Biochemist: How does a small helical protein grip a surface that mixes charged side chains, exposed backbone and scattered hydrophobic patches? That is the problem posed by septation protein SpoVG, from unclassified Bacillota.

The target sequence is: MELKLKSFTKVEKREDSKLRGYASVTIDDCFAVESIRLLEGVKGLYLGFPSREYVNKEGETVHKDTCHPVNPETRKQFEDLIFAEYNKSE

The starting minibinder is: GKRELIMEMLGYIKEVRNLMKKHGIDDEKLFRRLLNAFRIVLEGEPSSLVSSFYEFFDDLASKYPQIKDEVDAIEDEFMDVLYKLMGQ

Co-folded model of the target and the binder:
Amino acid sequence: MELKLKSFTKVEKREDSKLRGYASVTIDDCFAVESIRLLEGVKGLYLGFPSREYVNKEGETVHKDTCHPVNPETRKQFEDLIFAEYNKSE
Amino acid sequence: GKRELIMEMLGYIKEVRNLMKKHGIDDEKLFRRLLNAFRIVLEGEPSSLVSSFYEFFDDLASKYPQIKDEVDAIEDEFMDVLYKLMGQ
């Protein structure tokens, strides 16, 4: 499986926001995942994949990824690609 | 198997609750986010919650920096178990 960075849009760093950018990635030159968030937490960088909200039976909002890696190896490939791009611009 | 990994995750969730209680942290709204995400794991979709769990642990550690080191340690173990569950 071959991942390529389609685009990366850096977001201005703000003290009240973890958001650092948006990435779009192509898989095998035939599938695109858009709007992957790059986030910086107190422990380091992590990714927020495309997600949807739904309301559970208790009336609470739950966020669930709709397009995401299903195993650690694939998740690491996305991370390596996107983190490397962000780190170039820092 | 899956049941044992789920019970390990429950154990770490209990550790989070005990840690918060030990330090006088009464943040039920934040803790309920962890429980709501875990419910989806019980529904058989653990991989869809990885980002949500990272965000929870980051929010907990950033909001209560006095417990950051302990939160990070629990996160490491919890996420290791979650990844094992995803491989089942």
């Amino acid at each position: 499986m071959e991942l390529k960075l389609k685009s990366f849009t850096k977001v201005e760093k703000r003290e009240d926001s973890k958001l650092r950018g948006y990435a779009s990635v192509t898989i095998d030159d035939c599938f695109a995942v858009e709007s992957i968030r790059l986030l910086e937490g107190v422990k380091g960088l992590y990714l927020g994949f495309p997600s949807r909200e739904y309301v559970n039976k208790e009336g609470e909002t739950v966020h669930k990824d709709t397009c995401h890696p299903v195993n650690p190896e694939t998740r690491k490939q996305f991370e390596d690609l996107i983190f490397a791009e962000y780190n170039k611009s820092e | 198997g899956k049941r044992e990994l789920i019970m390990e995750m429950l154990g770490y969730i209990k550790e989070v609750r005990n840690l918060m209680k030990k330090h006088g942290i009464d943040d039920e709204k934040l803790f309920r986010r962890l429980l709501n995400a875990f419910r989806i794991v019980l529904e058989g979709e653990p991989s869809s919650l990885v980002s949500s769990f990272y965000e929870f642990f980051d929010d907990l550690a950033s909001k209560y920096p006095q417990i950051k080191d302990e939160v990070d340690a629990i996160e490491d173990e919890f996420m290791d178990v979650l990844y094992k569950l995803m491989g089942q």

Structural biologist: Every structure here is predicted, and every binding outcome is computed from those structures rather than measured. Each mutant is built on the best design so far and compared with it. Edited residues are the binder's, and their partners are the target's.

Biochemist: Take Leu49 to Phe with Glu55 to Pro. Leu49 grazes the target's His63, and Glu55 its Lys18 and Tyr46.

Structural biologist: The pair is predicted to impair binding severely, and the binder finds no reliable placement. Proline probably disrupts helix 3, which holds both positions, though Phe49 may contribute.

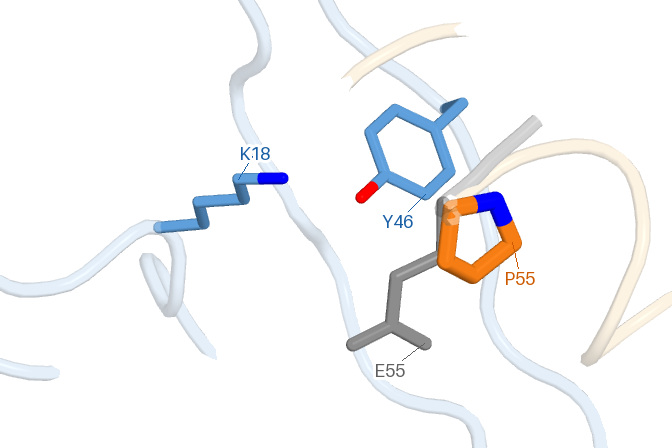
Glu55 to Pro near the target's Lys18 and Tyr46, with the old side chain gray, the new one orange and target residues blue. These views use one predicted model apiece and draw its polar contacts as dashes; some don't hold up in repeat predictions, and the text doesn't count them.

Biochemist: What about Ser52 to Tyr? This helix 3 serine hydrogen-bonds to the target's His63 backbone.

Structural biologist: That mutant is predicted to bind more weakly. The ring rests against the target's Val62 and His63, perhaps too little to repay the lost hydrogen bond here. The binder's Met86 also leaves the target's Asn71.

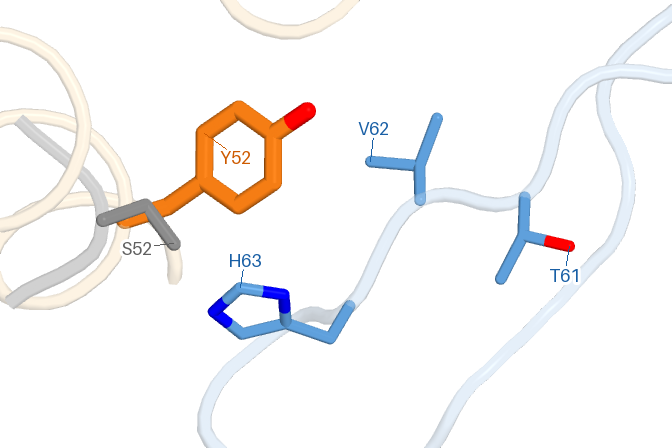
Ser52 to Tyr beside the target's Thr61, Val62 and His63.

Biochemist: And Arg39 to Glu with Asp72 to Leu? In helix 2, Arg39 forms a salt bridge with the target's Glu58; in helix 4, Asp72 lies against its Lys43.

Structural biologist: Together they are expected to enhance affinity, and both carry forward. Glu39 hydrogen-bonds to the target's Asn56, although it sits near the like-charged Glu58. Leu72 covers the target's Val42 and Lys43. That hydrophobic contact may outweigh the repulsion, but neither edit is isolated.

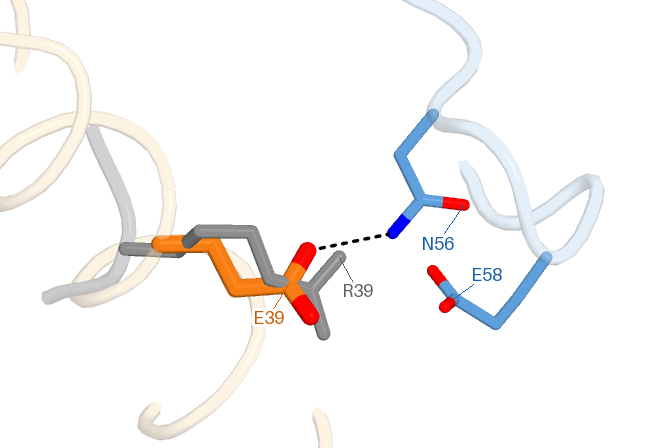
Arg39 to Glu with the target's Asn56 and Glu58.

Biochemist: Glu55 to Trp? The glutamate now pairs with the target's Arg37 and touches its Tyr46.

Structural biologist: It is predicted to impair binding. Tryptophan contacts the target's Lys18 and Leu39 instead, which apparently cannot replace an acid near positive charges.

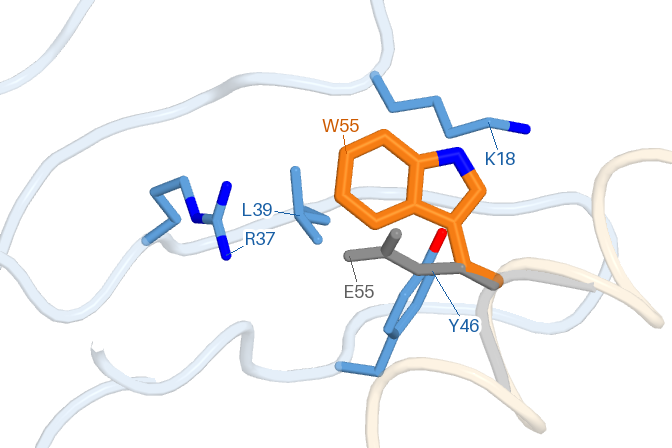
Glu55 to Trp among the target's Lys18, Arg37, Leu39 and Tyr46.

Biochemist: Suppose Ser52 to Tyr comes with Ser62 to Val. Ser52 still bonds to the target's His63 backbone, while Ser62, in helix 3, skims its Val42.

Structural biologist: This mutant is predicted to bind more tightly and becomes the best design so far. Tyr52 again meets the target's Val62 and His63, and the binder's Ile40 gains contact with that same valine. The binder's new valine hardly reaches Val42, so contacts leave the reversal unexplained. It could reflect that valine or the edits already carried forward.

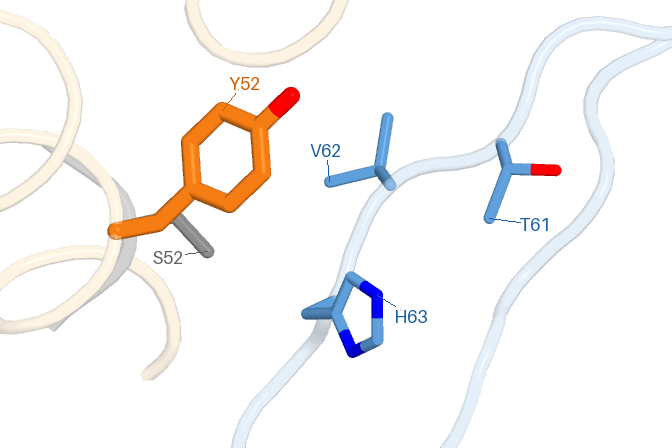
Ser52 to Tyr near the target's Thr61, Val62 and His63.

Biochemist: How about Glu39 to Asp with Ser47 to Glu? Glu39 is near the target's Glu58. Ser47, early in helix 3, touches its Val70 and makes a backbone hydrogen bond with His68.

Structural biologist: These edits are expected to reduce affinity. Asp39 has no lasting partner, and Glu47 leans on His68 and Val70 without that bond. Shorter reach at 39 or added bulk and charge at 47 could be responsible.

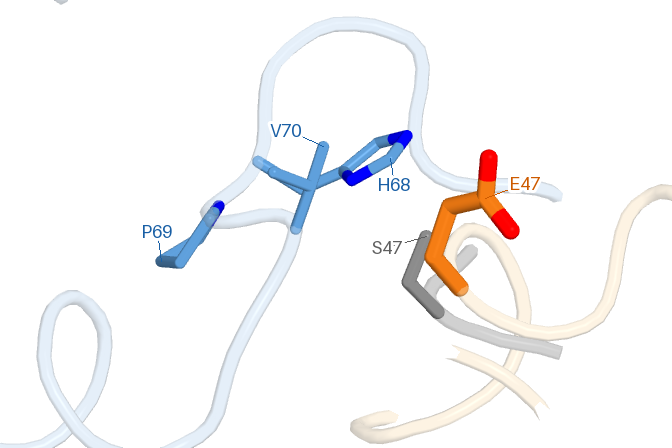
Ser47 to Glu beside the target's His68, Pro69 and Val70.

Biochemist: Glu45 to Asp? That loop residue forms a salt bridge with the target's Lys64.

Structural biologist: Predicted binding is essentially unchanged, so Glu45 stays. Aspartate keeps the bridge, suggesting that charge matters more than length.

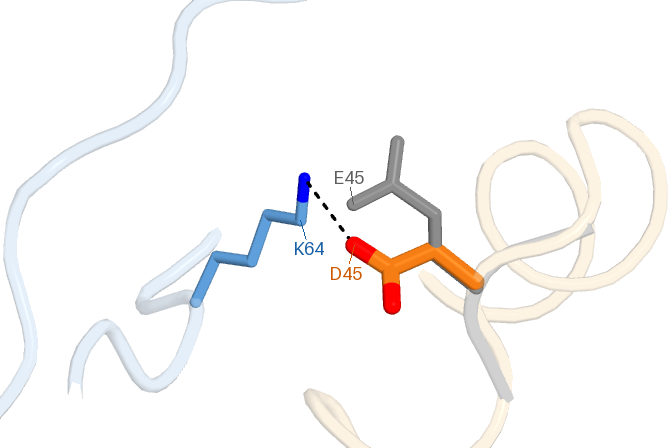
Glu45 to Asp with the target's Lys64.

Biochemist: Tyr83 to Trp, in helix 4? The tyrosine lies against the target's Pro72 and Arg75.

Structural biologist: Expected affinity stays about level, and Tyr83 remains. Tryptophan adds the target's Asn71. The binder's Ser51 gains hydrogen bonds while its Glu45, Ser47 and Ser48 lose packing, so the changes may cancel.

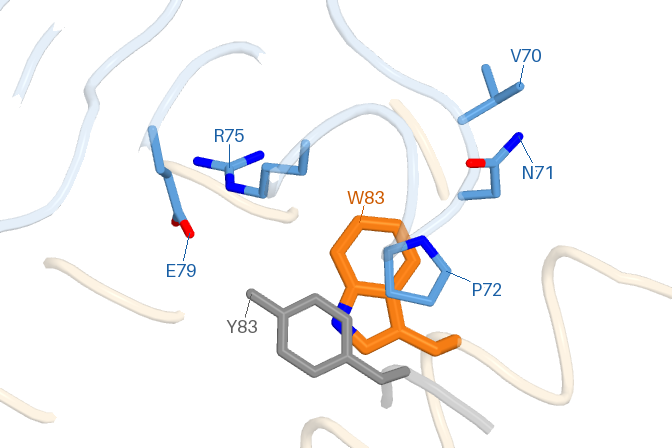
Tyr83 to Trp near the target's Asn71, Pro72 and Arg75.

Biochemist: Arg32 to Ser? This helix 2 arginine forms a salt bridge with the target's Glu60.

Structural biologist: The mutant is predicted to bind about as well, and is not kept. Serine makes no persistent contact, while the binder's Glu43 gains a hydrogen bond to the target's Tyr54. The bridge seems dispensable.

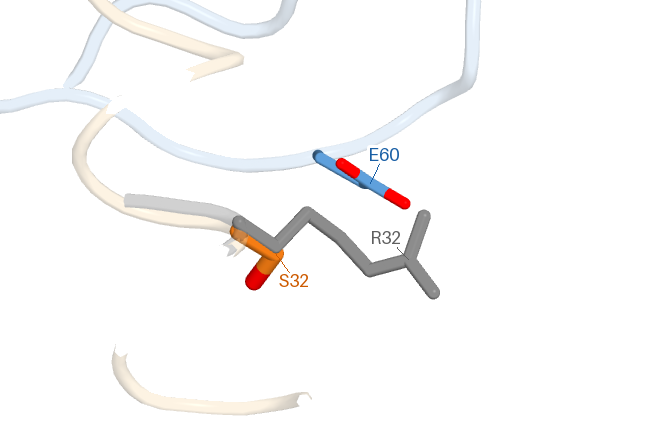
Arg32 to Ser with the target's Glu60.

Biochemist: Consider Ser47 to Asn with Glu55 to Gln. Ser47 has its His68 bond and Val70 contact, and Glu55 brushes the target's Lys18 and Tyr46.

Structural biologist: The combination is expected to reduce affinity sharply. Asn47 keeps Val70, but the backbone bond shifts to the target's Arg75, and Gln55 only grazes Tyr46. The binder's Tyr83 loses the target's Pro72. Either crowding at 47 or lost charge at 55 might explain it.

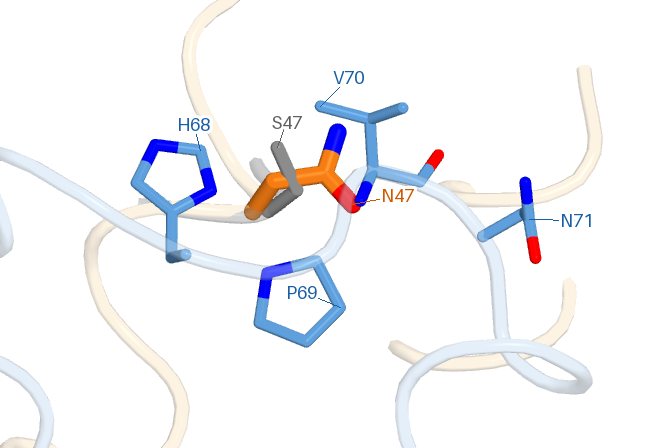
Ser47 to Asn beside the target's His68, Pro69, Val70 and Asn71.

Biochemist: Leu72 to Phe with Asp76 to Glu? Leu72 covers the target's Val42 and Lys43, and Asp76, a helical turn away, pairs with that lysine.

Structural biologist: This mutant is predicted to bind far more weakly. Phe72 keeps both partners, but Glu76 loses the salt bridge, and the binder's Glu45, Ser47 and Ser48 lose packing. Two larger side chains may shift how the binder sits.

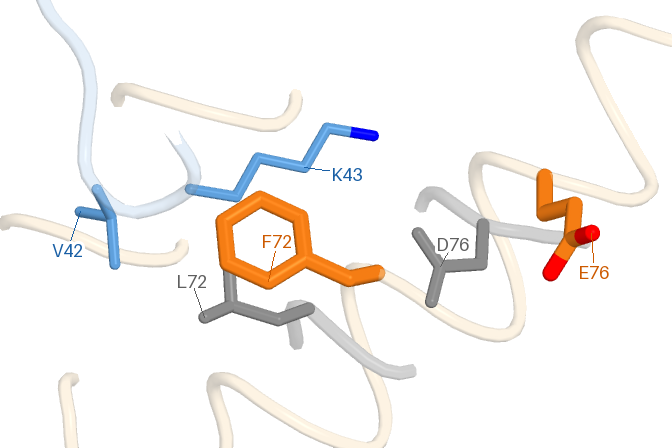
Leu72 to Phe and Asp76 to Glu with the target's Val42 and Lys43.

Biochemist: Leu49 to Gln? The leucine makes only glancing contact with the target's Val62 and His63.

Structural biologist: That edit is predicted to improve binding, and it carries forward. Glutamine hydrogen-bonds to the His63 backbone, as the binder's Ser52 once did, and Tyr52 gains a bond to the target's Ser51. An amide probably suits this exposed strand backbone, which leucine's side chain cannot satisfy.

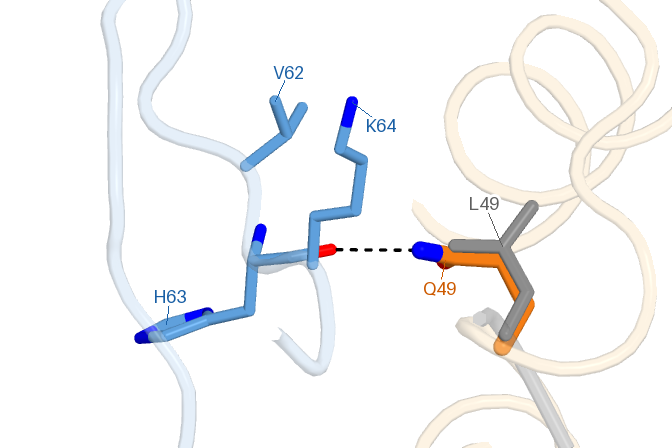
Leu49 to Gln beside the target's Val62, His63 and Lys64.

Biochemist: Ser47 to Ile? The serine now touches the target's Val70 and makes a backbone hydrogen bond with its Arg75.

Structural biologist: A large loss of affinity is expected. Isoleucine contacts His68 and Val70, but the bond disappears, and the binder's Met86 leaves the target's Pro72 and Arg75. The extra bulk may push the surfaces apart.

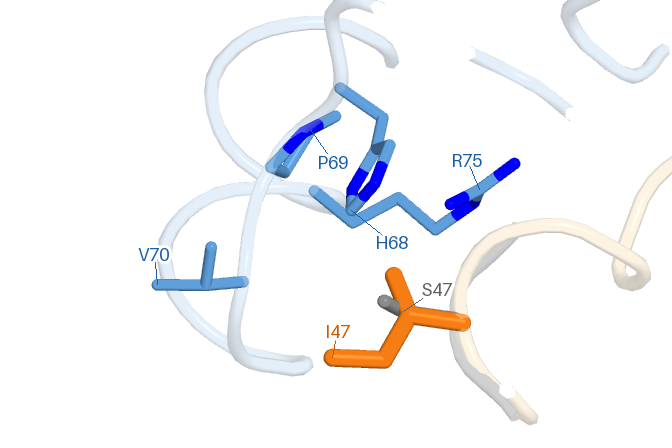
Ser47 to Ile among the target's His68, Pro69, Val70 and Arg75.

Biochemist: Arg32 to Tyr, where the arginine still pairs with the target's Glu60?

Structural biologist: Predicted binding hardly changes, so Arg32 stays. Tyrosine finds no stable partner, and the binder's Asn36 picks up contact with Glu60. Again, this position seems to contribute little.

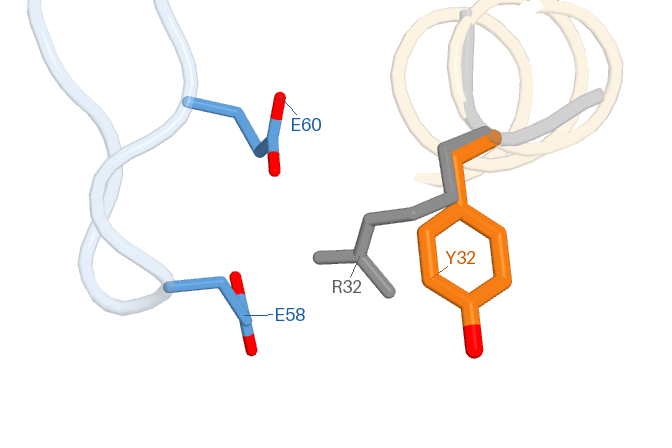
Arg32 to Tyr near the target's Glu58 and Glu60.

Biochemist: Met86 to Trp with Gly87 to Tyr, at the end of helix 4? Met86 rests on the target's Pro72 and Arg75, and Gly87 just reaches Pro72.

Structural biologist: They are predicted to impair binding greatly. Trp86 adds the target's Asn71, and Tyr87 touches Pro72 and hydrogen-bonds to its Glu73. However, the binder's Ser47 and Tyr83 both lose Arg75, so the new rings may displace more useful contacts.

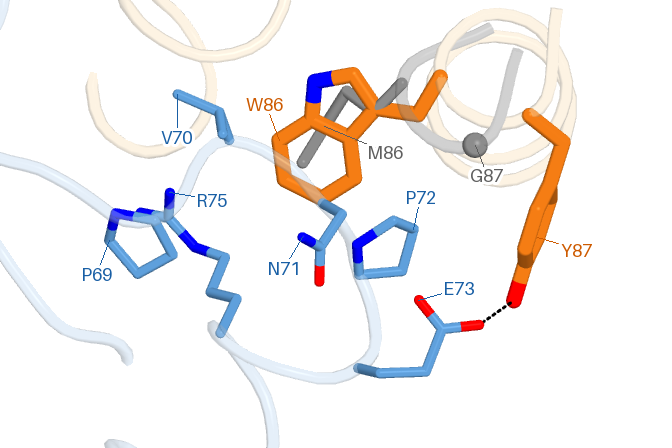
Met86 to Trp and Gly87 to Tyr around the target's Asn71, Pro72, Glu73 and Arg75.

Biochemist: Glu43 to Ser with Ser47 to Val? Glu43, in helix 2, skims the target's Tyr54, while Ser47 holds its Val70 and Arg75.

Structural biologist: The mutant is predicted to bind more weakly. Ser43 has no consistent partner. Val47 adds the target's His68 and keeps the backbone bond, yet the binder's Met86 loses Arg75. Bulk at 47 is a more consistent explanation than bond loss, though Ser43 may share the cost.

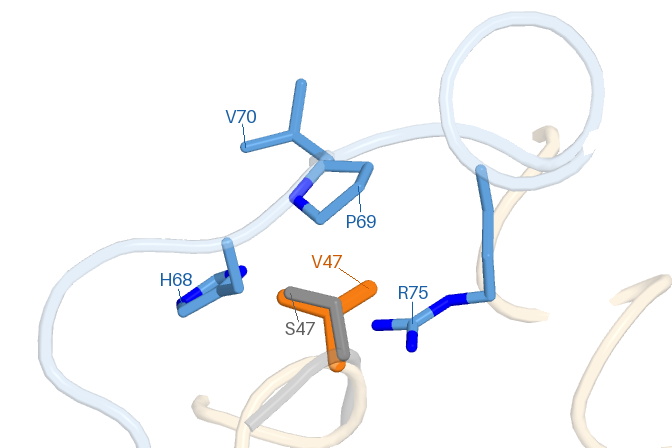
Ser47 to Val beside the target's His68, Pro69, Val70 and Arg75.

Biochemist: Which design is best overall?

Structural biologist: The one combining Arg39 to Glu, Leu49 to Gln, Ser52 to Tyr, Ser62 to Val and Asp72 to Leu. It is predicted to bind far more tightly than the start, with a confidently modelled interface.

Its sequence is: GKRELIMEMLGYIKEVRNLMKKHGIDDEKLFRRLLNAFEIVLEGEPSSQVSYFYEFFDDLAVKYPQIKDEVLAIEDEFMDVLYKLMGQ

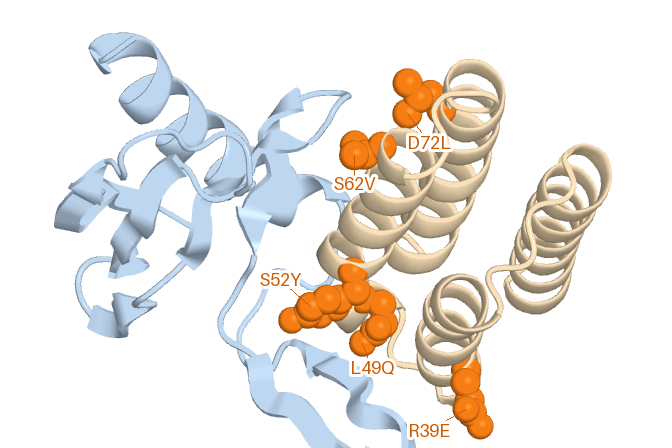
The final complex, with the target pale blue, the binder pale orange and side chains that differ from the start as orange spheres.

Biochemist: So what does this target want?

Structural biologist: The predictions favor a binder whose helix 3 offers small serine at 47, an amide at 49 for the target's His63 backbone, and glutamate at 55. Tyr52 is favored only in context, alongside the binder's Val62, and Glu39 and Leu72 are supported as a pair.

Binder acids meet target lysines: Glu45 with Lys64, Asp58 and Asp59 with Lys18, and Asp76 with Lys43. In helix 4, Leu72 covers the target's Val42, while Tyr83 and Met86 cover its Pro72 and Arg75. Position 32 is tolerant, 45 accepts either acid, and 83 accepts tyrosine or tryptophan.

The predictions disfavor larger residues at 47, tryptophan or probably proline at 55, enlarging 72 and 76 together, and paired rings at 86 and 87.